# Mutating a minibinder against a Thermotogae hydro-lyase

The target is an Fe-S type hydro-lyase of the tartrate/fumarate subfamily, from Thermotogae.

Target sequence: MKIDDLVCCQELYYTGKLLVMRDAAQMRLKELHEQDRPLPVKLEGAVVFYAGPAKPTKESFGAIGPTTSIRMDCFLEMLFQQGVQATIGKGKRSDLSTSLCRRYGRAYLLAPSGAAASLSKRIKSLRVIAYEDLGTEAIYEIEVEDFPLIVATDKNGLDIFSLE

Starting binder sequence: GNGVVYLPVRAARNPDGTYDVVIRTSRGRVLKVFRVRARNEDELVARIRAVLRRILPPRYRRLTFTSAQYFDPDSGRDVEDFRVLLRQ

Computed backbone of the complex, before any changes:
């Protein structure tokens, strides 16, 4: 994924690795970051997917869908300072998110809404890489193939939710 | 910006598991109002997609949903505001 090529509202398919983490994991990372301590995961160059396994239905722990991105806005600068290139989630974010994308030259992407089952099929492998004690909020690494994405905020801060 | 075609679609959830859905043009004109039952977002999107396929010109072959969710204190209902991107 080349961030410089991403344009607001563009649809693309991504094949590669995603670092999956949400609220509790990012809180722990932020505390270490603020203390200038080593992180248990490498964030440089990562694409972060704001998600976790869905609460188990009768079928599986492995169903993974996006969570609401705006809750993660307070972690976003830490992620960009650590070298994260893009974040994936759902929903509109704050003006802070748009400003940070512009300042650091990074992107915010959306997983399409109403596609949780389809997105789960694009996941080819999954492993826990940190914070196993957090269970469904552990940090996972997933490999995806032809994962559909929409550019919500590009590196220039142009945002899909601000279209008139 | 310019050249992006989309429809705002608002779906308000009722206590009985139905949704009151309003499809508008980007300028605000109401195109369709209906109610559907859906147990989850995938099912809700599938039902809205079916309605859109009946009312949209056939040249719009790809419909991609993005949404924001909020609670509407005036109606007391959870709301999904979709922007449905229309592509050929």
């Amino acid at each position: 994924m080349k961030i410089d090529d991403l344009v607001c509202c563009q649809e693309l398919y991504y094949t590669g690795k995603l670092l999956v983490m949400r609220d509790a994991a990012q809180m722990r990372l932020k505390e270490l970051h603020e203390q200038d301590r080593p992180l248990p995961v490498k964030l440089e160059g990562a694409v972060v997917f704001y998600a976790g396994p869905a609460k188990p239905t009768k079928e599986s722990f492995g169903a993974i869908g996006p969570t609401t991105s705006i809750r993660m806005d307070c972690f976003l600068e830490m992620l960009f300072q650590q070298g994260v290139q893009a974040t994936i989630g759902k929903g509109k974010r704050s003006d802070l998110s748009t400003s940070l994308c512009r300042r650091y030259g990074r992107a915010y992407l959306l997983a399409p809404s109403g596609a949780a089952a389809s997105l789960s099929k694009r996941i080819k492998s999954l492993r826990v890489i940190a914070y196993e004690d957090l269970g469904t909020e552990a940090i996972y690494e997933i490999e995806v193939e032809d994962f559909p994405l929409i550019v919500a905020t590009d590196k220039n801060g142009l945002d899909i939710f601000s279209l008139e | 910006g310019n050249g992006v075609v989309y429809l705002p679609v608002r779906a308000a959830r009722n206590p009985d598991g139905t949704y009151d859905v309003v499809i508008r043009t980007s300028r605000g004109r109401v195109l369709k109002v209906f109610r559907v039952r859906a147990r989850n977002e995938d099912e809700l999107v599938a039902r809205i997609r079916a309605v859109l396929r009946r009312i949209l010109p056939p040249r719009y072959r790809r419909l991609t949903f993005t949404s924001a969710q909020y609670f509407d204190p005036d109606s007391g209902r959870d709301v999904e505001d979709f922007r449905v991107l229309l592509r050929q």

All structures and changes in binding described here are computed predictions, and none has been confirmed by measurement.

## 1. T66->V

T66, on the binder's fourth strand, rests against target L110. If the T66->V variant were made, would it be predicted to lose grip on the target?

No, its predicted grip tightens greatly, and it becomes the working design. V66 touches target L110, I150 and F161, while binder A68 gains contact with F161 and binder V4 loses target L163. Valine has threonine's branched shape with a methyl in place of the hydroxyl, which probably suits this nonpolar patch better.

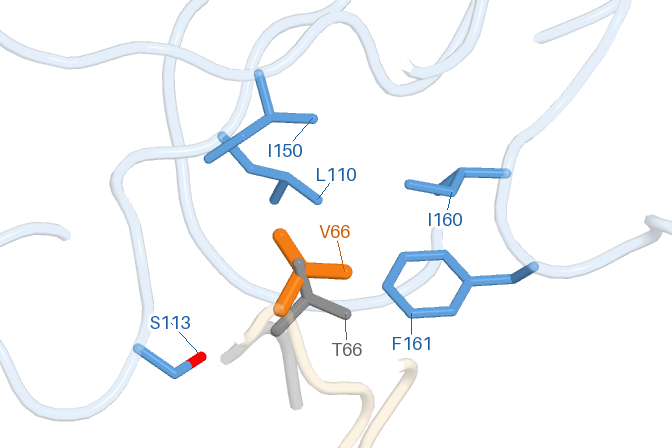
T66->V is shown with target L110, I150 and F161, with the old side chain in gray, the new one in orange and target residues in blue. The close-ups each come from a single predicted structure, whose polar contacts are dashed; only those that persist from model to model count as bonds in the text.

## 2. T64->V, E80->D, D81->E

Binder T64 hydrogen-bonds to target E11 and lies against both E11 and I150. Binder E80 and D81 make no lasting target contact. Would you expect these mutations to loosen the hold?

No, the predicted hold is about the same, and the working design stands. V64 keeps both packing contacts but cannot form the hydrogen bond, which therefore seems dispensable. Elsewhere, binder R83 gains a bond to the backbone of target I160, and binder E41 stops packing against target G114.

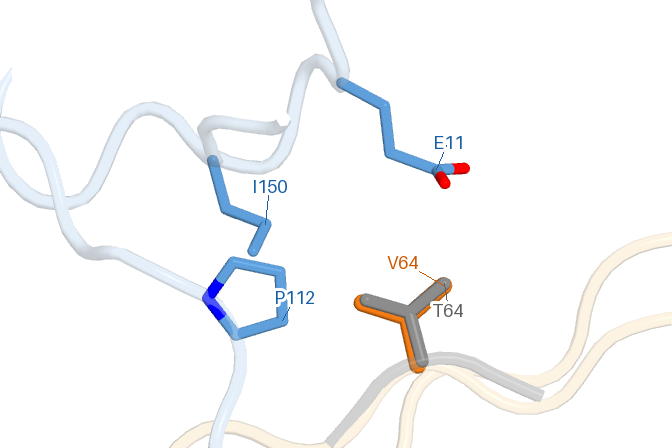
T64->V is shown with target E11, P112 and I150.

## 3. S26->A

S26 sits in a binder loop with no steady partner on the target. Is predicted binding gained or reduced with S26->A?

Neither; it is essentially unchanged, so the mutation is not kept. A26 finds no steady partner either, suggesting that the hydroxyl contributes little.

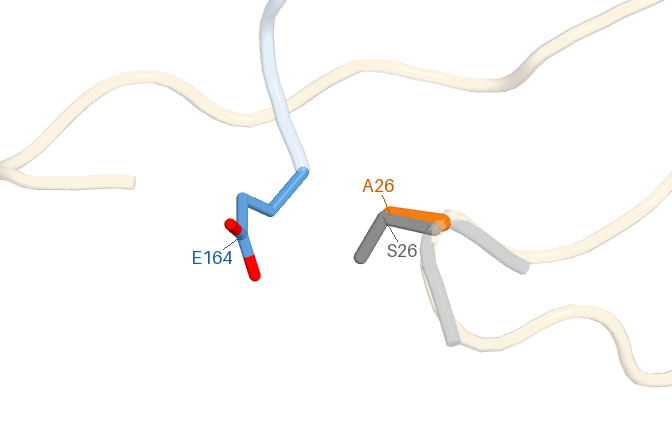
S26->A is shown with target E164.

## 4. D42->T, A68->Y, R87->I

D42, in the binder's first helix, hydrogen-bonds to the backbone of target A115, A116 and A117. Binder A68 touches target F161, while binder R87 bonds to the backbone of target C9 and forms a salt bridge with E11. Would this variant be predicted to lose grip?

No, its modelled grip stays about the same, and it is set aside. T42 trades aspartate's bonds for a bond to the backbone of target G114, and I87 merely rests against E11. The larger Y68 reaches target G91 and K92 as well as F161. Its added packing may offset the lost polar contacts, but the effects cannot be separated here.

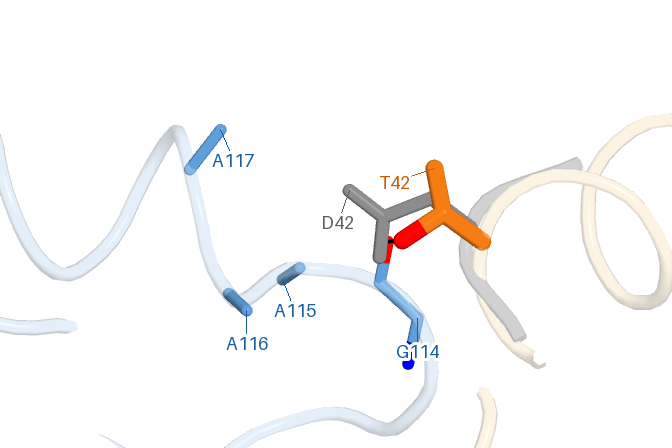
D42->T is shown with target G114, A115, A116 and A117.

## 5. T64->E, S67->I, R83->M

Binder T64 contacts target E11 and I150, and binder S67 hydrogen-bonds to target S113 through both side chain and backbone. Binder R83 lies against target F161 and bonds to its backbone. Would you expect these mutations to loosen the hold?

Yes, the predicted hold loosens sharply, and the variant is dropped. The binder cannot be placed reliably on the target, so its new contacts are unknown. E64 may repel target E11, and neither isoleucine nor methionine can replace the old side chains' hydrogen bonding. Any of these could be responsible.

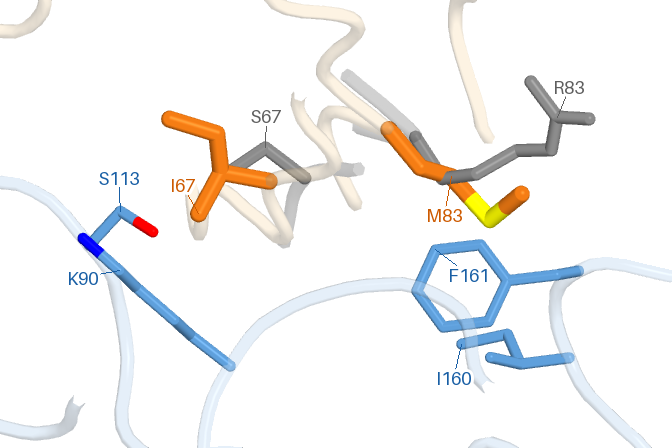
S67->I and R83->M are shown with target K90, S113, I160 and F161.

## 6. Y6->P, R62->G, F65->I

Y6, on the binder's first strand, touches target L163. On the fourth strand, R62 forms a salt bridge with target E11, and F65 pairs backbone to backbone with target S113. Is predicted binding gained or reduced?

It is reduced in the prediction, so the working design stays. P6 only grazes L163 and G62 loses the salt bridge, though I65 keeps the backbone bond. Binder E41 also lets go of target S113 and G114. The lost contacts may explain the result, as may the tendency of proline and glycine to destabilize strands.

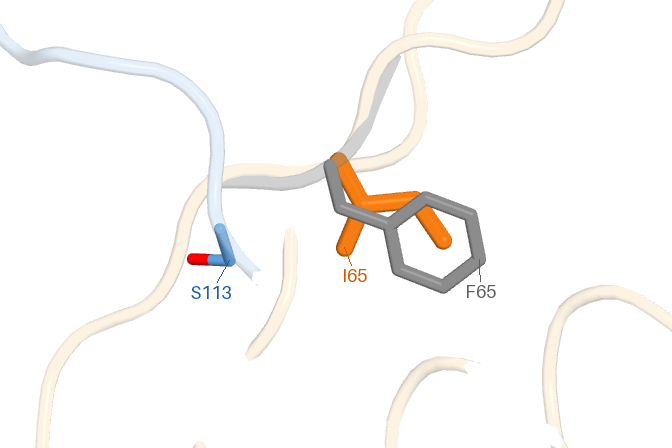
F65->I is shown with target S113.

## 7. V4->W

V4, in a binder loop, leans on target C9. If the V4->W variant were made, would it be expected to lose grip?

Yes, its computed grip loosens, and valine is retained. W4 touches both C9 and target L163, but binder Y6 loses its own contact with L163. The bulky ring may be displacing a neighbor rather than filling free space.

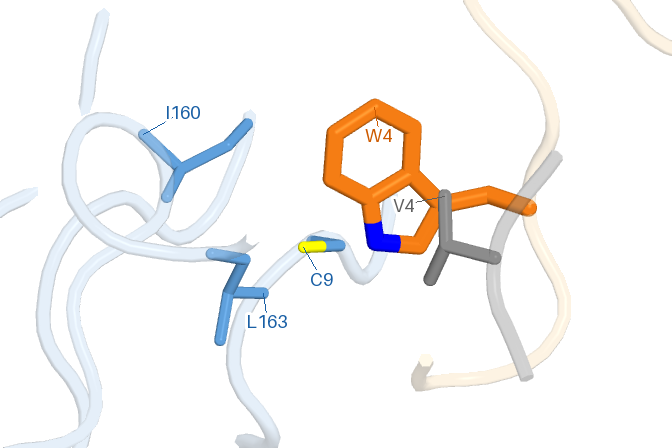
V4->W is shown with target C9, I160 and L163.

## 8. A12->S, E80->D, D81->E

A12 lies on the binder's first strand and E80 and D81 on its fifth, all without sustained target contact. Would you expect these mutations to loosen the hold?

No, the predicted hold hardly changes, and none is carried forward. The new side chains also stay clear of the target. Binder R83 gains bonds to the backbone of target I160 and L163, with no evident benefit.

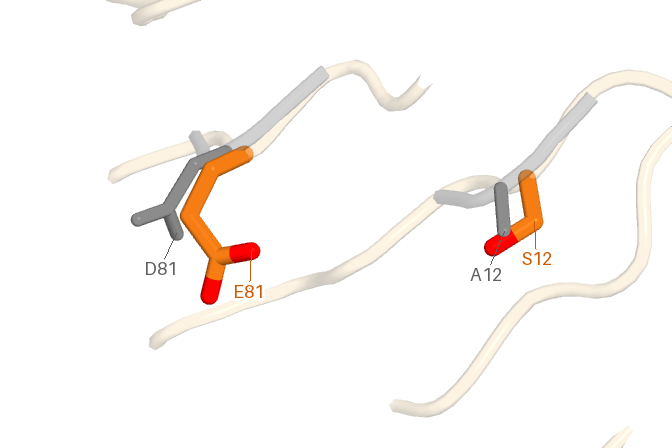
D81->E and A12->S are shown, with no target residue near enough to draw.

## 9. T25->S

T25 is a binder loop residue that does not steadily engage the target. Is predicted binding gained or reduced with T25->S?

Neither; the prediction is about level, and T25 stays. Serine makes no lasting contact either, so the missing methyl probably has no role at the interface.

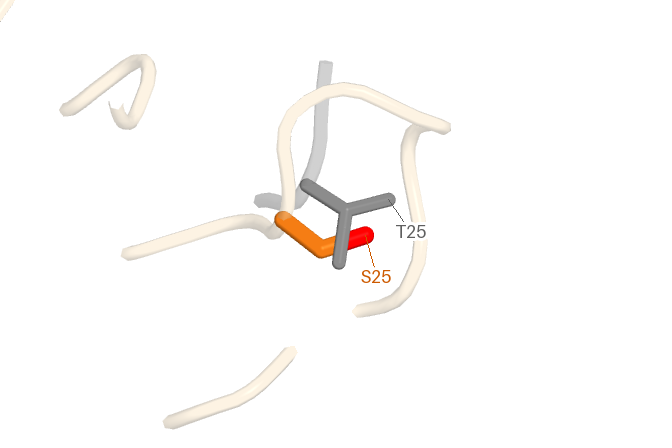
T25->S is shown, with no target residue close enough to appear.

## 10. A68->T, D81->M, R87->K

Binder A68 touches target F161, and binder D81 has no steady partner. Binder R87 bonds to the backbone of target C9 and pairs its charge with E11. Would this variant be predicted to lose grip?

No, its predicted grip tightens, and all three mutations join T66->V in the working design. T68 sits against target G91 and K92 and hydrogen-bonds to the K92 backbone. M81 stays off the target, and K87 only brushes E11. Binder R83 adds bonds to the backbone of target I160 and L163, while binder Y6 loses L163. A small polar side chain meeting the target loop makes T68 a plausible source of the gain, though it is not tested alone.

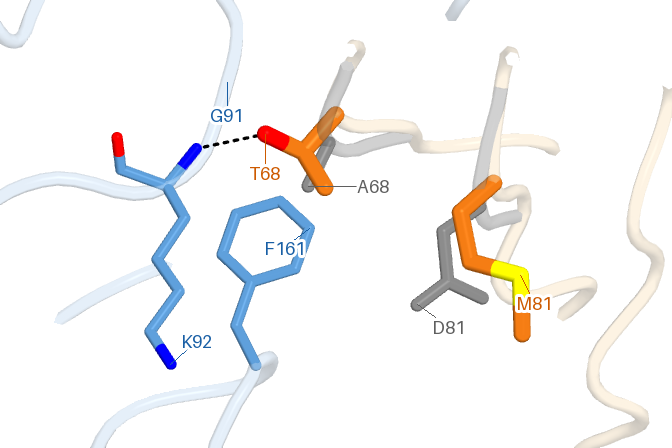
A68->T and D81->M are shown with target G91, K92 and F161.

## 11. K87->R

Binder K87, on the fifth strand, scarcely reaches target E11. Would you expect restoring arginine to loosen the hold?

No, the modelled hold is about the same, so K87 remains. R87 recovers the salt bridge with E11 and the bond to the backbone of target C9. These interactions may add little because water competes for the same polar groups.

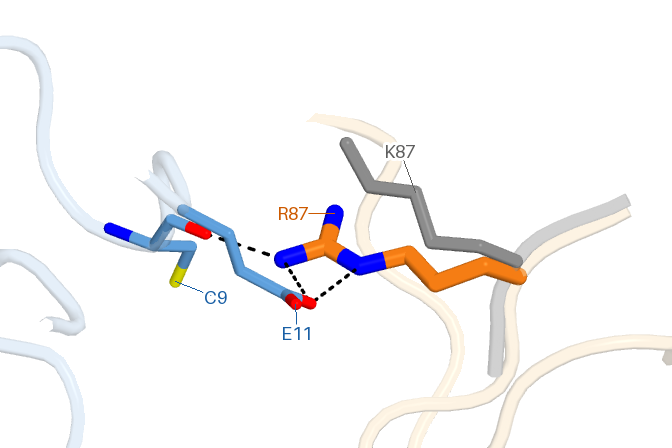
K87->R is shown with target C9 and E11.

## 12. T64->V, E80->S, L85->F

Binder T64 contacts target E11 and I150. On the binder's fifth strand, E80 grazes target S113 and L85 rests on target I160. Is predicted binding gained or reduced?

Predicted binding is greatly reduced, and the variant is discarded. V64 keeps only I150, S80 has no steady contact, and F85 still touches I160. Binder E41 loses its packing against target S113 and G114. Since T64->V is tolerated in variant 2, the larger, rigid F85 is a reasonable suspect, perhaps shifting how the binder sits. E80->S or a combined effect cannot be excluded.

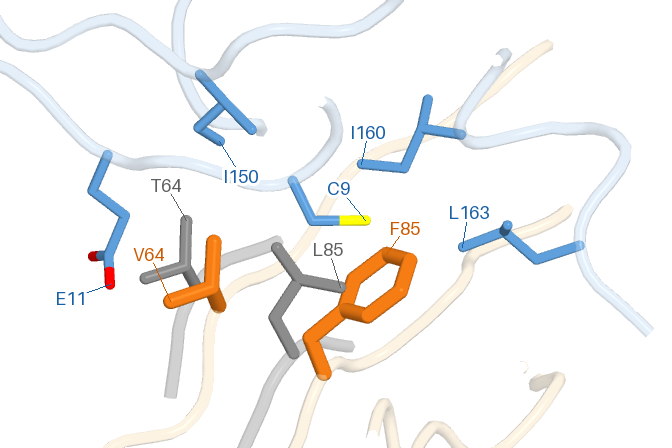
L85->F and T64->V are shown with target C9, E11, I150, I160 and L163.

## 13. Q69->P

Q69, on the binder's fourth strand, has no lasting target contact. If the Q69->P variant were made, would it be expected to lose grip?

No, its predicted grip stays about the same, and Q69 is kept. P69 touches target K90, which also forms salt bridges with binder E41 and E80, while E41 stops packing against target S113. The contacts alone do not explain why these additions bring no gain.

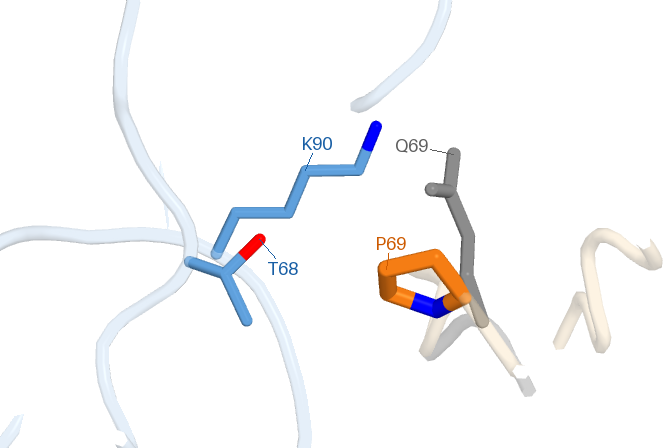
Q69->P is shown with the target's own T68 and K90.

## 14. R10->V, S26->A, T68->N

Binder R10 has no steady target partner, and binder S26 just brushes target E164. Binder T68 touches target G91 and K92 and bonds to the K92 backbone. Would you expect these mutations to loosen the hold?

No, the computed hold is much the same, and the working design stands. V10 and A26 engage the target no more than their predecessors. N68 keeps the K92 bond and exchanges G91 for target F161, suggesting that another compact polar residue can serve here.

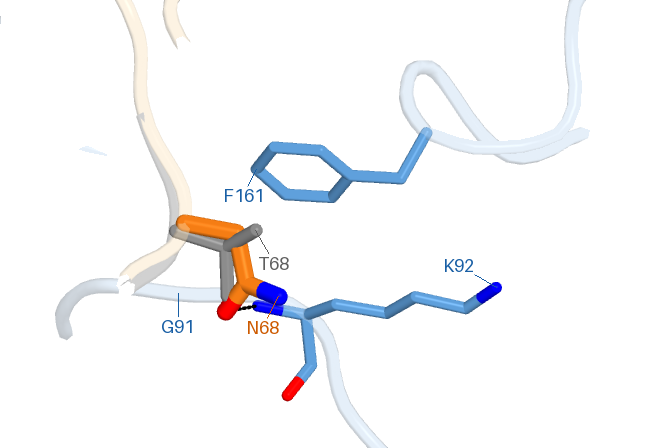
T68->N is shown with target G91, K92 and F161.

## 15. V45->A

V45, in the binder's first helix, sits against target G114. Is predicted binding gained or reduced with V45->A?

Predicted binding falls steeply, so valine stays. A45 hardly reaches G114. Binder E41 loses its bond to the G114 backbone and its packing against G114 and S113. New hydrogen bonds from binder E41 to target S113 and from binder D42 to G114 do not compensate. Because glycine has no side chain, the binder probably has to supply the bulk at this spot.

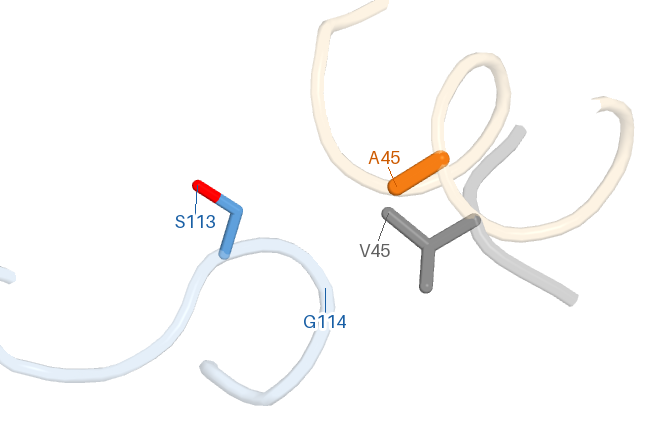
V45->A is shown with target S113 and G114.

## 16. V66->T

Binder V66 lies against target L110 and I150. If the V66->T variant were made, would it be predicted to lose grip?

Yes, its predicted grip loosens greatly, and V66 is retained. T66 still touches both residues, although binder T68 loses target G91 and binder R83 loses its bond to target I160. With shape and immediate neighbors preserved, the likely cost is burying a hydroxyl against nonpolar side chains, in agreement with variant 1.

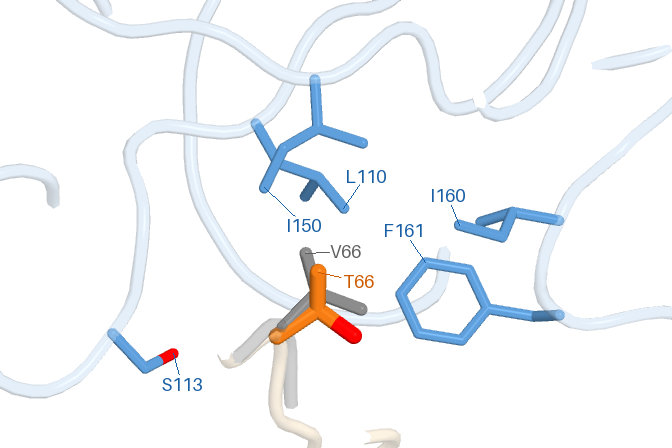
V66->T is shown with target L110, I150 and F161.

## 17. D42->T

Binder D42 lies against target G114, A115 and A116 and hydrogen-bonds to the backbone of A115, A116 and A117. Would you expect D42->T alone to loosen the hold?

Yes, the predicted hold loosens, and aspartate stays. T42 only skims this stretch and loses the bonds. A carboxylate probably suits the exposed backbone NH groups where the target's helix begins. The neutral result of variant 4 may therefore reflect compensation by its other mutations.

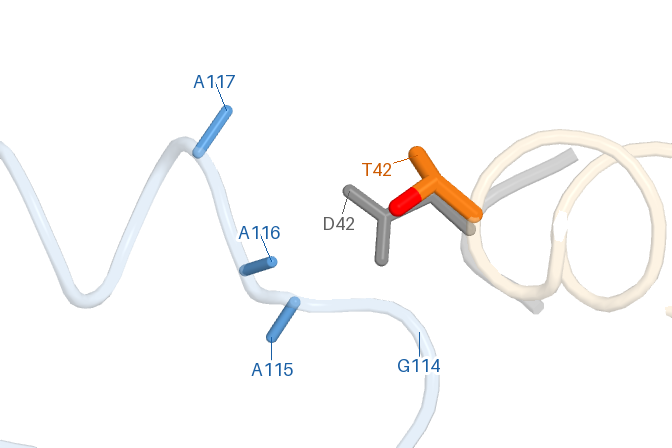
D42->T is shown with target G114, A115, A116 and A117.

## What this target wants from a binder

The best design overall is variant 10, which carries T66->V, A68->T, D81->M and R87->K and is predicted to bind far better than the start, with a confidently modelled interface.

Final binder sequence: GNGVVYLPVRAARNPDGTYDVVIRTSRGRVLKVFRVRARNEDELVARIRAVLRRILPPRYRRLTFVSTQYFDPDSGRDVEMFRVLLKQ

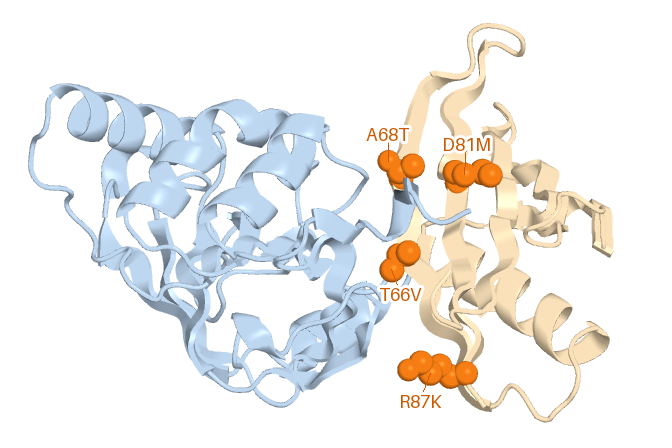
The whole final complex is shown with the target in pale blue, the binder in pale orange and the side chains that differ from the start as orange spheres.

The clearest preferences come from single mutations. The predictions favor nonpolar valine at binder position 66 against target L110 and I150, valine's bulk at 45 over target G114, and aspartate at 42 to bond with the backbone of target A115 to A117.

With less certainty, they favor a compact polar residue at binder position 68, threonine or asparagine, bonded to the backbone of target K92. They also support keeping binder S67 beside target S113, R83 along target I160 to L163, and L85 on I160, although these are changed only in groups. Binder E41 and the backbone of F65 help hold the target's S113 and G114 loop in the model.

The predictions disfavor a hydroxyl at binder position 66, alanine at 45, threonine alone at 42 and tryptophan at 4. Grouped mutations also cast suspicion on proline at 6, glycine at 62, glutamate at 64 and phenylalanine at 85. Small changes at 25 and 26, or added salt bridges to target E11 and K90, bring no predicted gain.